Researcher: How does the starting antibody Fv sit on its target, an archaeal cupin domain-containing protein?

Target: MKIINMRDLKEVSSSGERGQVIIIDCINEKDIVLGVREIGPNSMAPKRPHHHPLRQAMFVIEGTGFVTNGIERYRFKPGDFIVIDTNEEHYFESEGERVKMIEVRFP

Starting design: VH: QVQLQQSGAELARPGASVKLSCKATGYTFTSHWMQWVKQRPGQGMEWIGAIDPDNGFARYTQKFKGKATLTADKSSSTAFMQLRSLASEDSAVYYCARYKFIGEKSQLDYWGQGTTLTVSS VL: QAVVTQESALTTSPGETVTLTCRSSTGAVTDLHQPNWVQEKPDHLFTGLIGGTSIRVPGVPARFSGSLIGDKAALTITGAQTEDEAIYFCALVINGQLVFGGGTKLTVL

Predicted structure:
């Protein structure tokens, strides 16, 4: 049994025209990902690549925004679960506030 | 004055490939998805797929996976569709259409003039 | 596969109100289907009219309106004009895919 604070985990960040995205993984293995995804204001975050096709669920901790696949666009808010099928490509879009989500990927 | 200008008519042989273009003017090319649609007489309109011109990510209907490839060139504000392994059923008019989101709602607001593809033996 | 069904043809007269409908084989049409209406004039001239059920594309005349009526999406032309003679397609989002109806040919006599 182990307790890990996200402050002690490695941050991976990117910046650019699409804004800032921060990824903090507690677990990143073949069949499981557990981590935090942070999206800066007015920013866009695509699906992260992974070596194996996995289902994905996000839980929104902070902020509002949209998730889209180029045909559908749904608003999300704190407390929402966003469930995404194995090969479903998607983008997360933030609004004027930072978005923080838990990311789980699983078979 | 949003305008989508498509490439001219194509005549192709069975088994060949063709690359159709759609040049966007009057708006920021990377700000909206682009849809591609096939129209044949008597068969109506079929959605082929969509591309995000900002990053080149594309989606396809199952029917067009392996048949169509969507790309975008930011520097020329042009979307492309390549069709491979052409057959007679690929003879159609092909359209690009801008797809705008307004919150959770969407509009197919501006259309290209269409490109006629004829596949003849 | 989902099928989107429209009237094949309708006839109206200048000044009349006409309503075109758009039905899904999967059930009632709702706002989640993102009903879109597109006009085709000769020769292959496509113009977006309505998206998101009722939101007009900028520049589209106010006589065009979109709504949900019963289980269907609807395009209403209030005070039809001779220039409205065209083919009208609806498109619905069904299961993450864009599905077009067969089109309605509107004749204005």
């Amino acid at each position: 049994m182990k307790i890990i604070n996200m402050r002690d985990l490695k941050e991976v960040s990117s910046s650019g025209e699409r804004g800032q995205v921060i990824i903090i993984d507690c677990i990143n293995e073949k069949d499981i990902v557990l981590g935090v995804r942070e999206i800066g204001p007015n920013s866009m975050a695509p699906k992260r690549p992974h070596h194996h096709p996995l289902r994905q669920a996000m839980f929104v901790i902070e902020g509002t925004g949209f998730v889209t696949n180029g045909i559908e666009r749904y608003r999300f808010k704190p407390g929402d679960f966003i469930v995404i099928d194995t090969n479903e490509e998607h983008y997360f879009e933030s609004e004027g506030e930072r978005v923080k989500m838990i990311e789980v990927r699983f078979p | 004055q949003v305008q989508l200008q498509q490439s001219g008519a194509e005549l192709a042989r069975p088994g060949a490939s063709v690359k159709l273009s759609c040049k966007a003017t009057g708006y920021t090319f990377t700000s909206h998805w682009m849809q591609w649609v096939k129209q044949r007489p008597g068969q109506g309109m079929e959605w082929i797929g969509a591309i995000d011109p900002d990053n080149g990510f594309a989606r396809y209907t199952q029917k067009f996976k392996g048949k169509a490839t969507l790309t975008a060139d930011k520097s020329s504000s042009t979307a492309f569709m390549q069709l491979r392994s052409l057959a007679s059923e690929d003879s159609a008019v092909y359209y690009c259409a801008r797809y705008k989101f307004i919150g959770e709602k969407s509009q197919l607001d501006y259309w290209g003039q269409g490109t006629t593809l004829t596949v003849s033996s | 596969q989902a099928v989107v069904t429209q009237e094949s043809a309708l006839t109206t007269s200048p000044g009349e109100t006409v309503t075109l409908t758009c039905r899904s084989s999967t059930g009632a049409v709702t706002d989640l289907h993102q009903p879109n209406w597109v006009q085709e004039k000769p020769d292959h001239l496509f113009t977006g009219l309505i998206g998101g059920t009722s939101i007009r594309v900028p520049g589209v005349p106010a006589r065009f309106s979109g709504s949900l009526i019963g289980d269907k999406a609807a395009l209403t032309i209030t005070g039809a004009q001779t220039e409205d003679e065209a083919i009208y397609f609806c498109a619905l989002v069904i299961n993450g895919q864009l599905v077009f109806g067969g089109g309605t040919k509107l004749t204005v006599l």

Modeller: All structures and binding outcomes here are computed, and none has been measured. Numbering is sequential along each heavy chain (HC) and light chain (LC).

HC Trp33, Trp47, Tyr99 and Phe101 gather around the target's Asn69–Glu72 loop, with help from LC Val93. CDR-H2 covers target Tyr91, while CDR-H3 hydrogen-bonds along the Arg73–Arg75 strand.

Researcher: Is this binder improved by HC F57M with HC E104D?

Modeller: It appears not; predicted binding worsens. Met57 keeps phenylalanine's contacts with target Glu89 and Tyr91 and adds His90. Asp104, however, loses glutamate's packing along the strand and its hydrogen bond to the Arg75 backbone. Shorter reach is a plausible cause, though the substitutions come together.

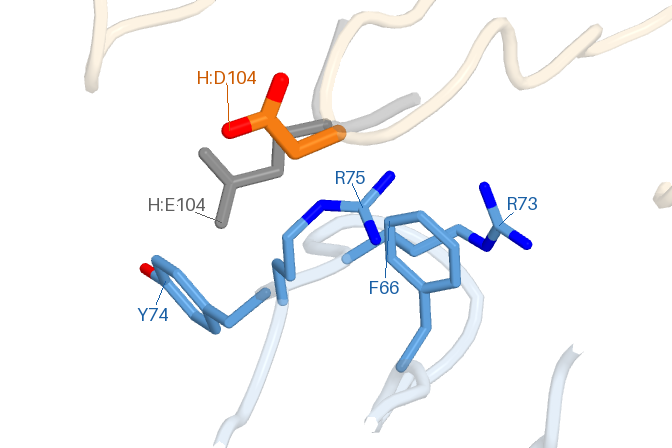
HC E104D beside target Phe66 and Arg73–Arg75, with the old side chain gray, the new one orange and target residues blue. The close-ups each come from a single predicted structure, whose polar contacts are dashed; the text counts only contacts that most of the models share.

Researcher: Does HC D52M give the target a stronger partner?

Modeller: Yes, a stronger one is predicted, and it becomes the incumbent. This CDR-H2 position gives up a hydrogen bond to target Tyr91 but keeps its packing there and reaches Met44. A flexible, nonpolar side chain probably suits these neighbours better than a carboxylate that is costly to strip of water.

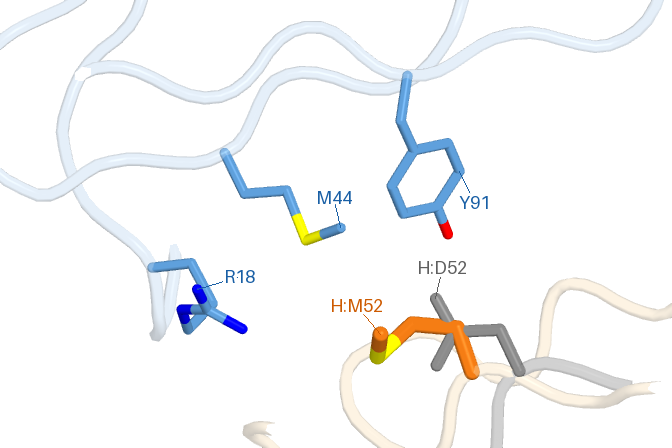
HC D52M with target Arg18, Met44 and Tyr91.

Researcher: Estimate whether HC E104W improves, impairs or maintains binding.

Modeller: It likely impairs binding greatly. Glutamate lies along target Arg73–Arg75, whereas tryptophan only grazes Arg73 and loses the backbone hydrogen bond. With both aspartate and tryptophan losing that bond, the site seems to need length and a polar tip together.

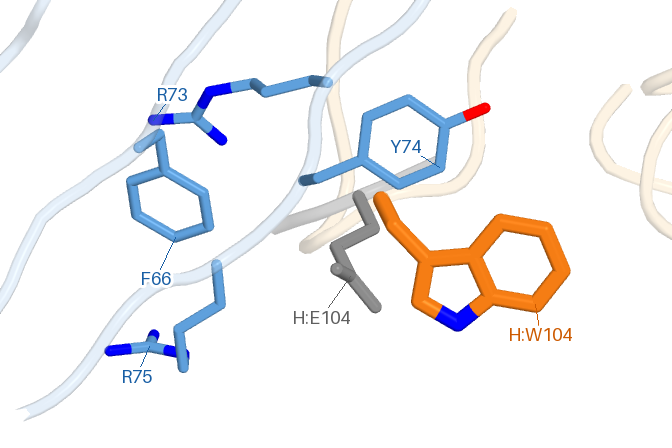
HC E104W with target Phe66 and Arg73–Arg75.

Researcher: Do HC W33V and HC A58T improve the binder?

Modeller: It appears so in the predictions, and both carry forward. In CDR-H1, valine surrenders most of tryptophan's packing on target Asn69, Gly70 and Tyr91. Position 58 has no lasting contact before or after. Meanwhile, HC Asp54 gains target Met44 and HC Phe57 gains Asn69. Removing bulk may let CDR-H2 settle closer, but neither substitution is isolated.

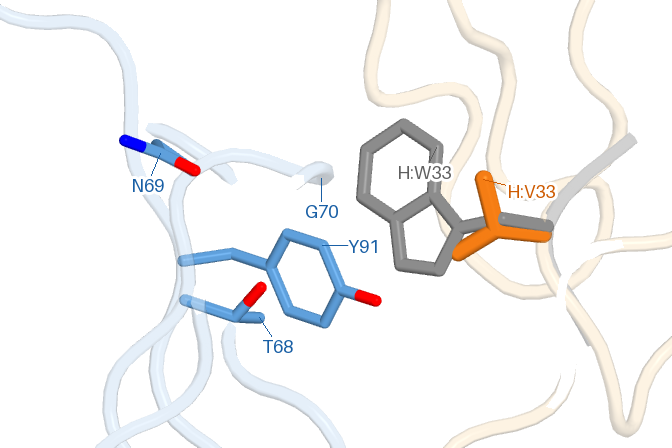
HC W33V with target Thr68, Asn69, Gly70 and Tyr91.

Researcher: Could you check whether HC T58D with HC S106A makes a stronger partner than the incumbent?

Modeller: Yes, the model expects a stronger partner, so both are kept. Where threonine had no steady contact, Asp58 forms a salt bridge with target Lys47 and a hydrogen bond with His50. HC Gly56 and Phe57 also engage Lys47. Ala106 merely drops a faint contact with target Ile71. The new charge pairing is the likelier explanation, although the gain belongs to the pair.

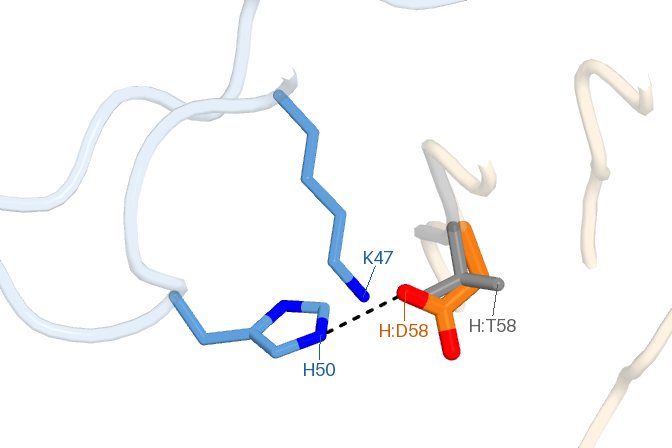
HC T58D with target Lys47 and His50.

Researcher: What is the estimate for HC T30F with HC G103P?

Modeller: Binding is likely much impaired. Phe30 loses threonine's slight touch on target Arg18. Pro103 keeps the backbone hydrogen bond to Arg73 and adds packing on Phe66, but CDR-H2 loses its hydrogen bonds to target Ala45 and His50. Proline's rigidity may shift how the antibody sits, though Phe30 could contribute.

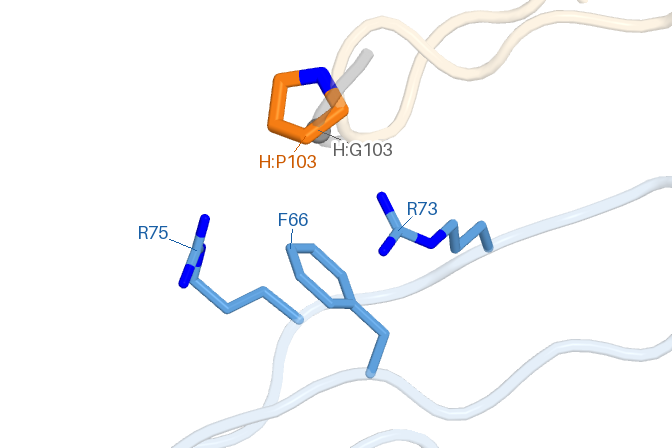
HC G103P with target Phe66, Arg73 and Arg75.

Researcher: Is the design improved by HC R59L with LC G96L?

Modeller: It appears not; computed binding worsens. Leu59 still meets target Glu89 but loses arginine's packing and backbone hydrogen bond at Asn69, a bond that leucine's side chain cannot make. LC Leu96, like the glycine, only skims the target, and LC Leu98 leaves Ile71. Either substitution could be responsible.

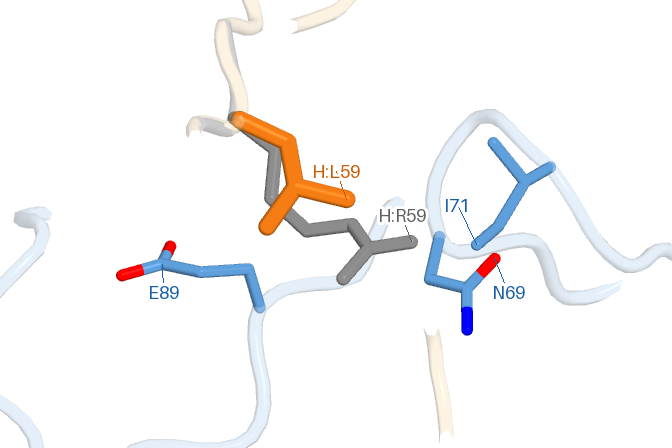
HC R59L with target Asn69, Ile71 and Glu89.

Researcher: Would HC A50D with HC D58E give a stronger partner?

Modeller: No, a far weaker one is predicted. Glu58 retains the charge but loses both target Lys47 and His50, suggesting that geometry matters too. Asp50 replaces a lightly touching alanine with a charge near target Gly70 and Ile71, where nothing obviously balances it. HC Gln35 also loses its hydrogen bond to Gly70.

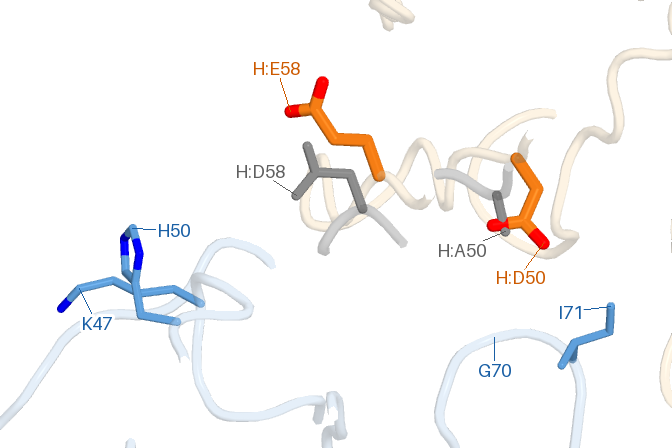
HC D58E and HC A50D with target Lys47, His50, Gly70 and Ile71.

Researcher: Do HC G103S and LC L98M improve, impair or maintain binding?

Modeller: They likely impair it severely. Ser103 preserves the backbone bond to target Arg73, but LC Met98 loses leucine's packing on Ile71. HC Met52 and Asp54 also lose target Met44. Branched leucine may fit Ile71 better, or CDR-H3 may need glycine's flexibility; this round cannot separate the two.

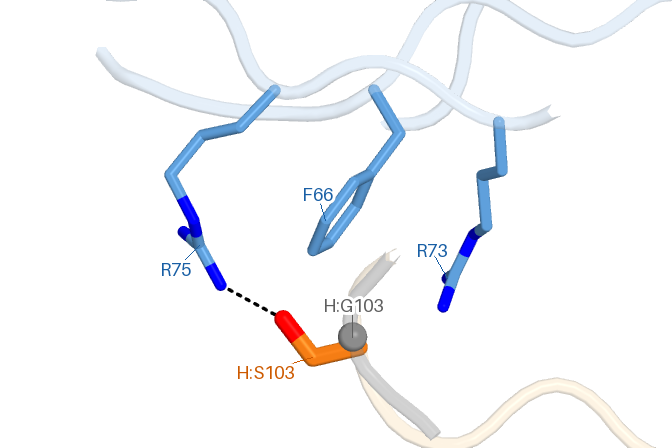
HC G103S with target Phe66, Arg73 and Arg75.

Researcher: Is the binder improved by HC T30W with HC D54E?

Modeller: It appears not; predicted binding is about the same, and the incumbent stays. Glu54 rests against target Arg18 and Met44 as aspartate does, while Trp30 gives up only a faint touch on Arg18. Tolerating tryptophan here hints that proline was the problem in the earlier T30F round.

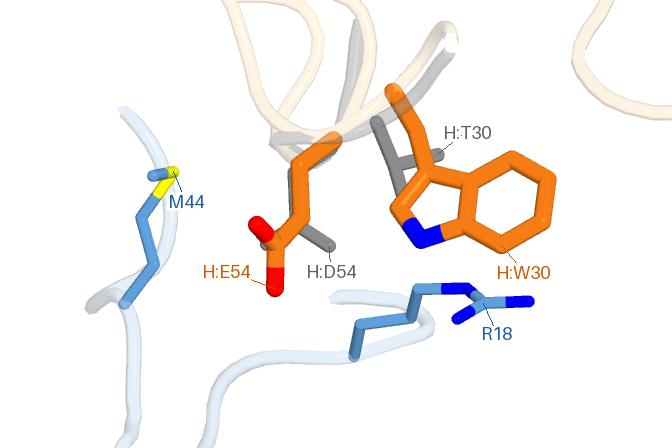
HC D54E and HC T30W with target Arg18 and Met44.

Researcher: Do HC V33W and HC D58A make a stronger partner?

Modeller: No, the prediction is a weaker one. Trp33 recovers its packing on target Asn69, Gly70 and Tyr91, but Ala58 cannot bond to Lys47 or His50. CDR-H2 also loses its hydrogen bonds to Ala45 and, through HC Gly56, to Lys47. The restored packing apparently does not make up for that network.

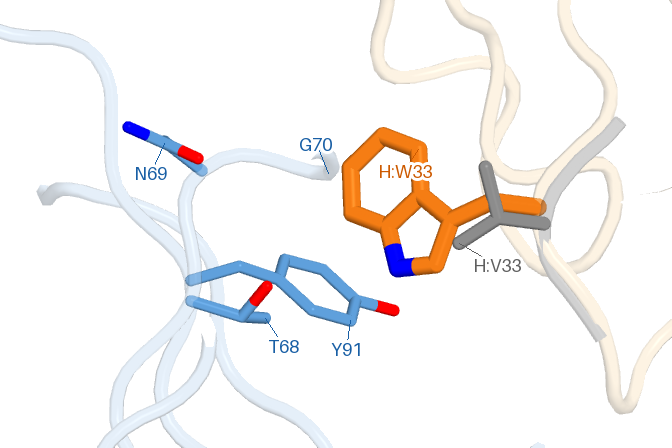
HC V33W with target Thr68, Asn69, Gly70 and Tyr91.

Researcher: Estimate the effect of HC F57E.

Modeller: It likely impairs binding greatly. Phenylalanine spans target Lys47, Asn69, Glu89, His90 and Tyr91. Glutamate keeps Lys47 and Tyr91, even hydrogen-bonding to the tyrosine, but loses the rest. It probably covers this broad patch poorly, and its charge may be unwelcome near Glu89.

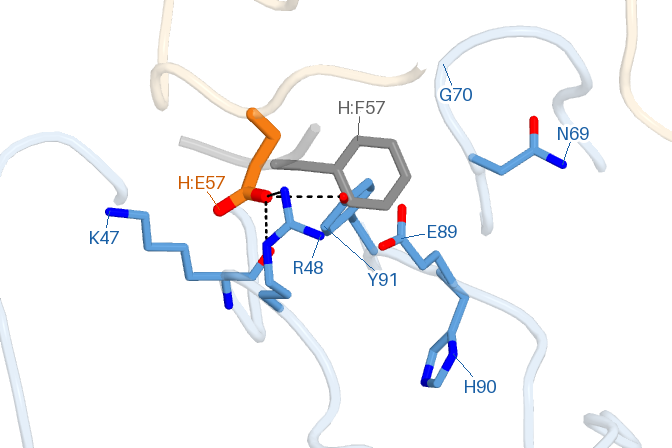
HC F57E with target residues including Lys47, Asn69, Glu89, His90 and Tyr91.

Researcher: Does HC V33R improve the binder?

Modeller: It appears not; modelled binding worsens sharply. Valine only brushes the target, while arginine gains a salt bridge to Glu93 and a hydrogen bond to Tyr91. However, it approaches the like-charged target Arg73, and the hydrogen bonds from HC Gly56 to Lys47 and HC Asp58 to His50 disappear. Repulsion and bulk plausibly outweigh the new bonds.

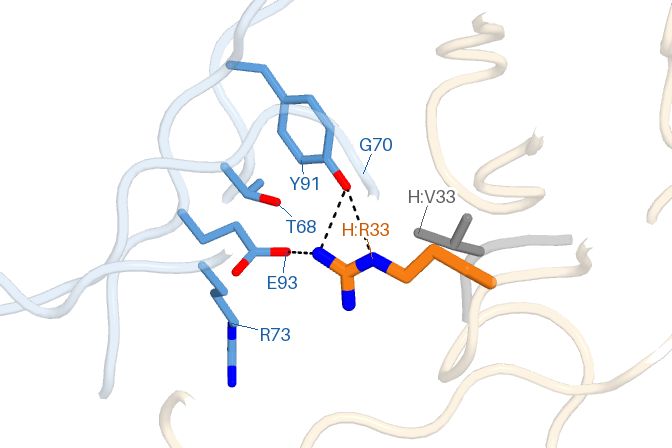
HC V33R with target Thr68, Gly70, Arg73, Tyr91 and Glu93.

Researcher: Could HC G56N with HC G103H give a stronger partner?

Modeller: No, a weaker one is expected. Asn56 loses glycine's backbone hydrogen bond to target Lys47, while His103 keeps the one to Arg73. HC Asp58 also loses target His50, and LC Leu98 loses Ile71. Position 103's own contacts do not explain the decline.

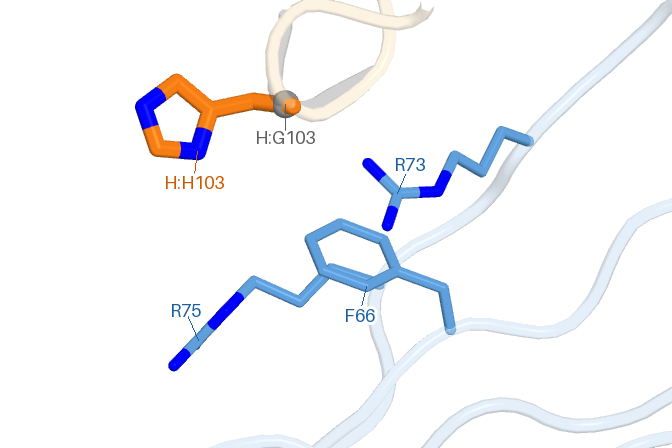
HC G103H with target Phe66, Arg73 and Arg75.

Researcher: Does HC G56D improve, impair or maintain binding?

Modeller: It likely maintains it, leaving the incumbent in place. Asp56 also loses the backbone bond and only grazes target Lys47, so that bond seems dispensable. This points toward His103 in the previous round, without proving it.

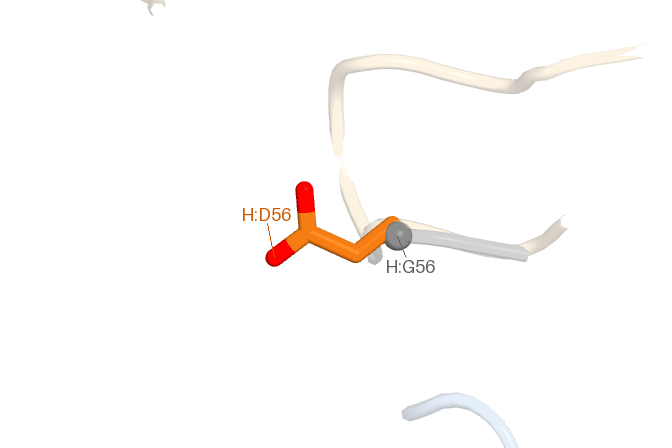
HC G56D, with no target residue close enough to be drawn.

Researcher: Which design is best overall, and what does this target want?

Modeller: The best carries HC W33V, D52M, A58D (by way of threonine) and S106A. It is predicted to bind far better than the start, with a confidently modelled interface.

Final design: VH: QVQLQQSGAELARPGASVKLSCKATGYTFTSHVMQWVKQRPGQGMEWIGAIMPDNGFDRYTQKFKGKATLTADKSSSTAFMQLRSLASEDSAVYYCARYKFIGEKAQLDYWGQGTTLTVSS VL: QAVVTQESALTTSPGETVTLTCRSSTGAVTDLHQPNWVQEKPDHLFTGLIGGTSIRVPGVPARFSGSLIGDKAALTITGAQTEDEAIYFCALVINGQLVFGGGTKLTVL

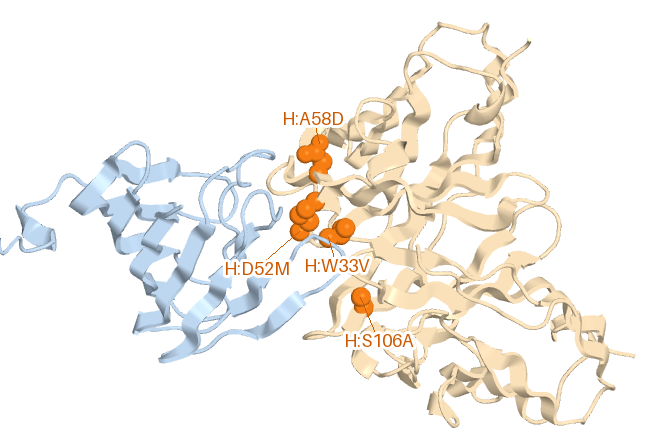
The final complex, with the target pale blue, the binder pale orange and side chains that differ from the start as orange spheres.

The predictions favor a CDR-H2 with nonpolar Met52 against target Met44 and Tyr91, aromatic Phe57 across Glu89–Tyr91, short, acidic Asp58 facing Lys47 and His50, and Arg59 bonding to Asn69. Target Ile71 stays surrounded by HC Trp47, Tyr99 and Phe101 and LC Val93 and Leu98, with HC Gln35 bonding to neighbouring Gly70. The Arg73–Arg75 strand suits HC Glu104 and probably Gly103, although every replacement of that glycine comes with another substitution.

Small valine suits HC 33, while HC 30, 54 and 56 show some tolerance. The predictions argue against arginine at HC 33, an acid at HC 57, and shortening or enlarging HC Glu104. They also discourage adding local contacts at the expense of CDR-H2's hold on the target.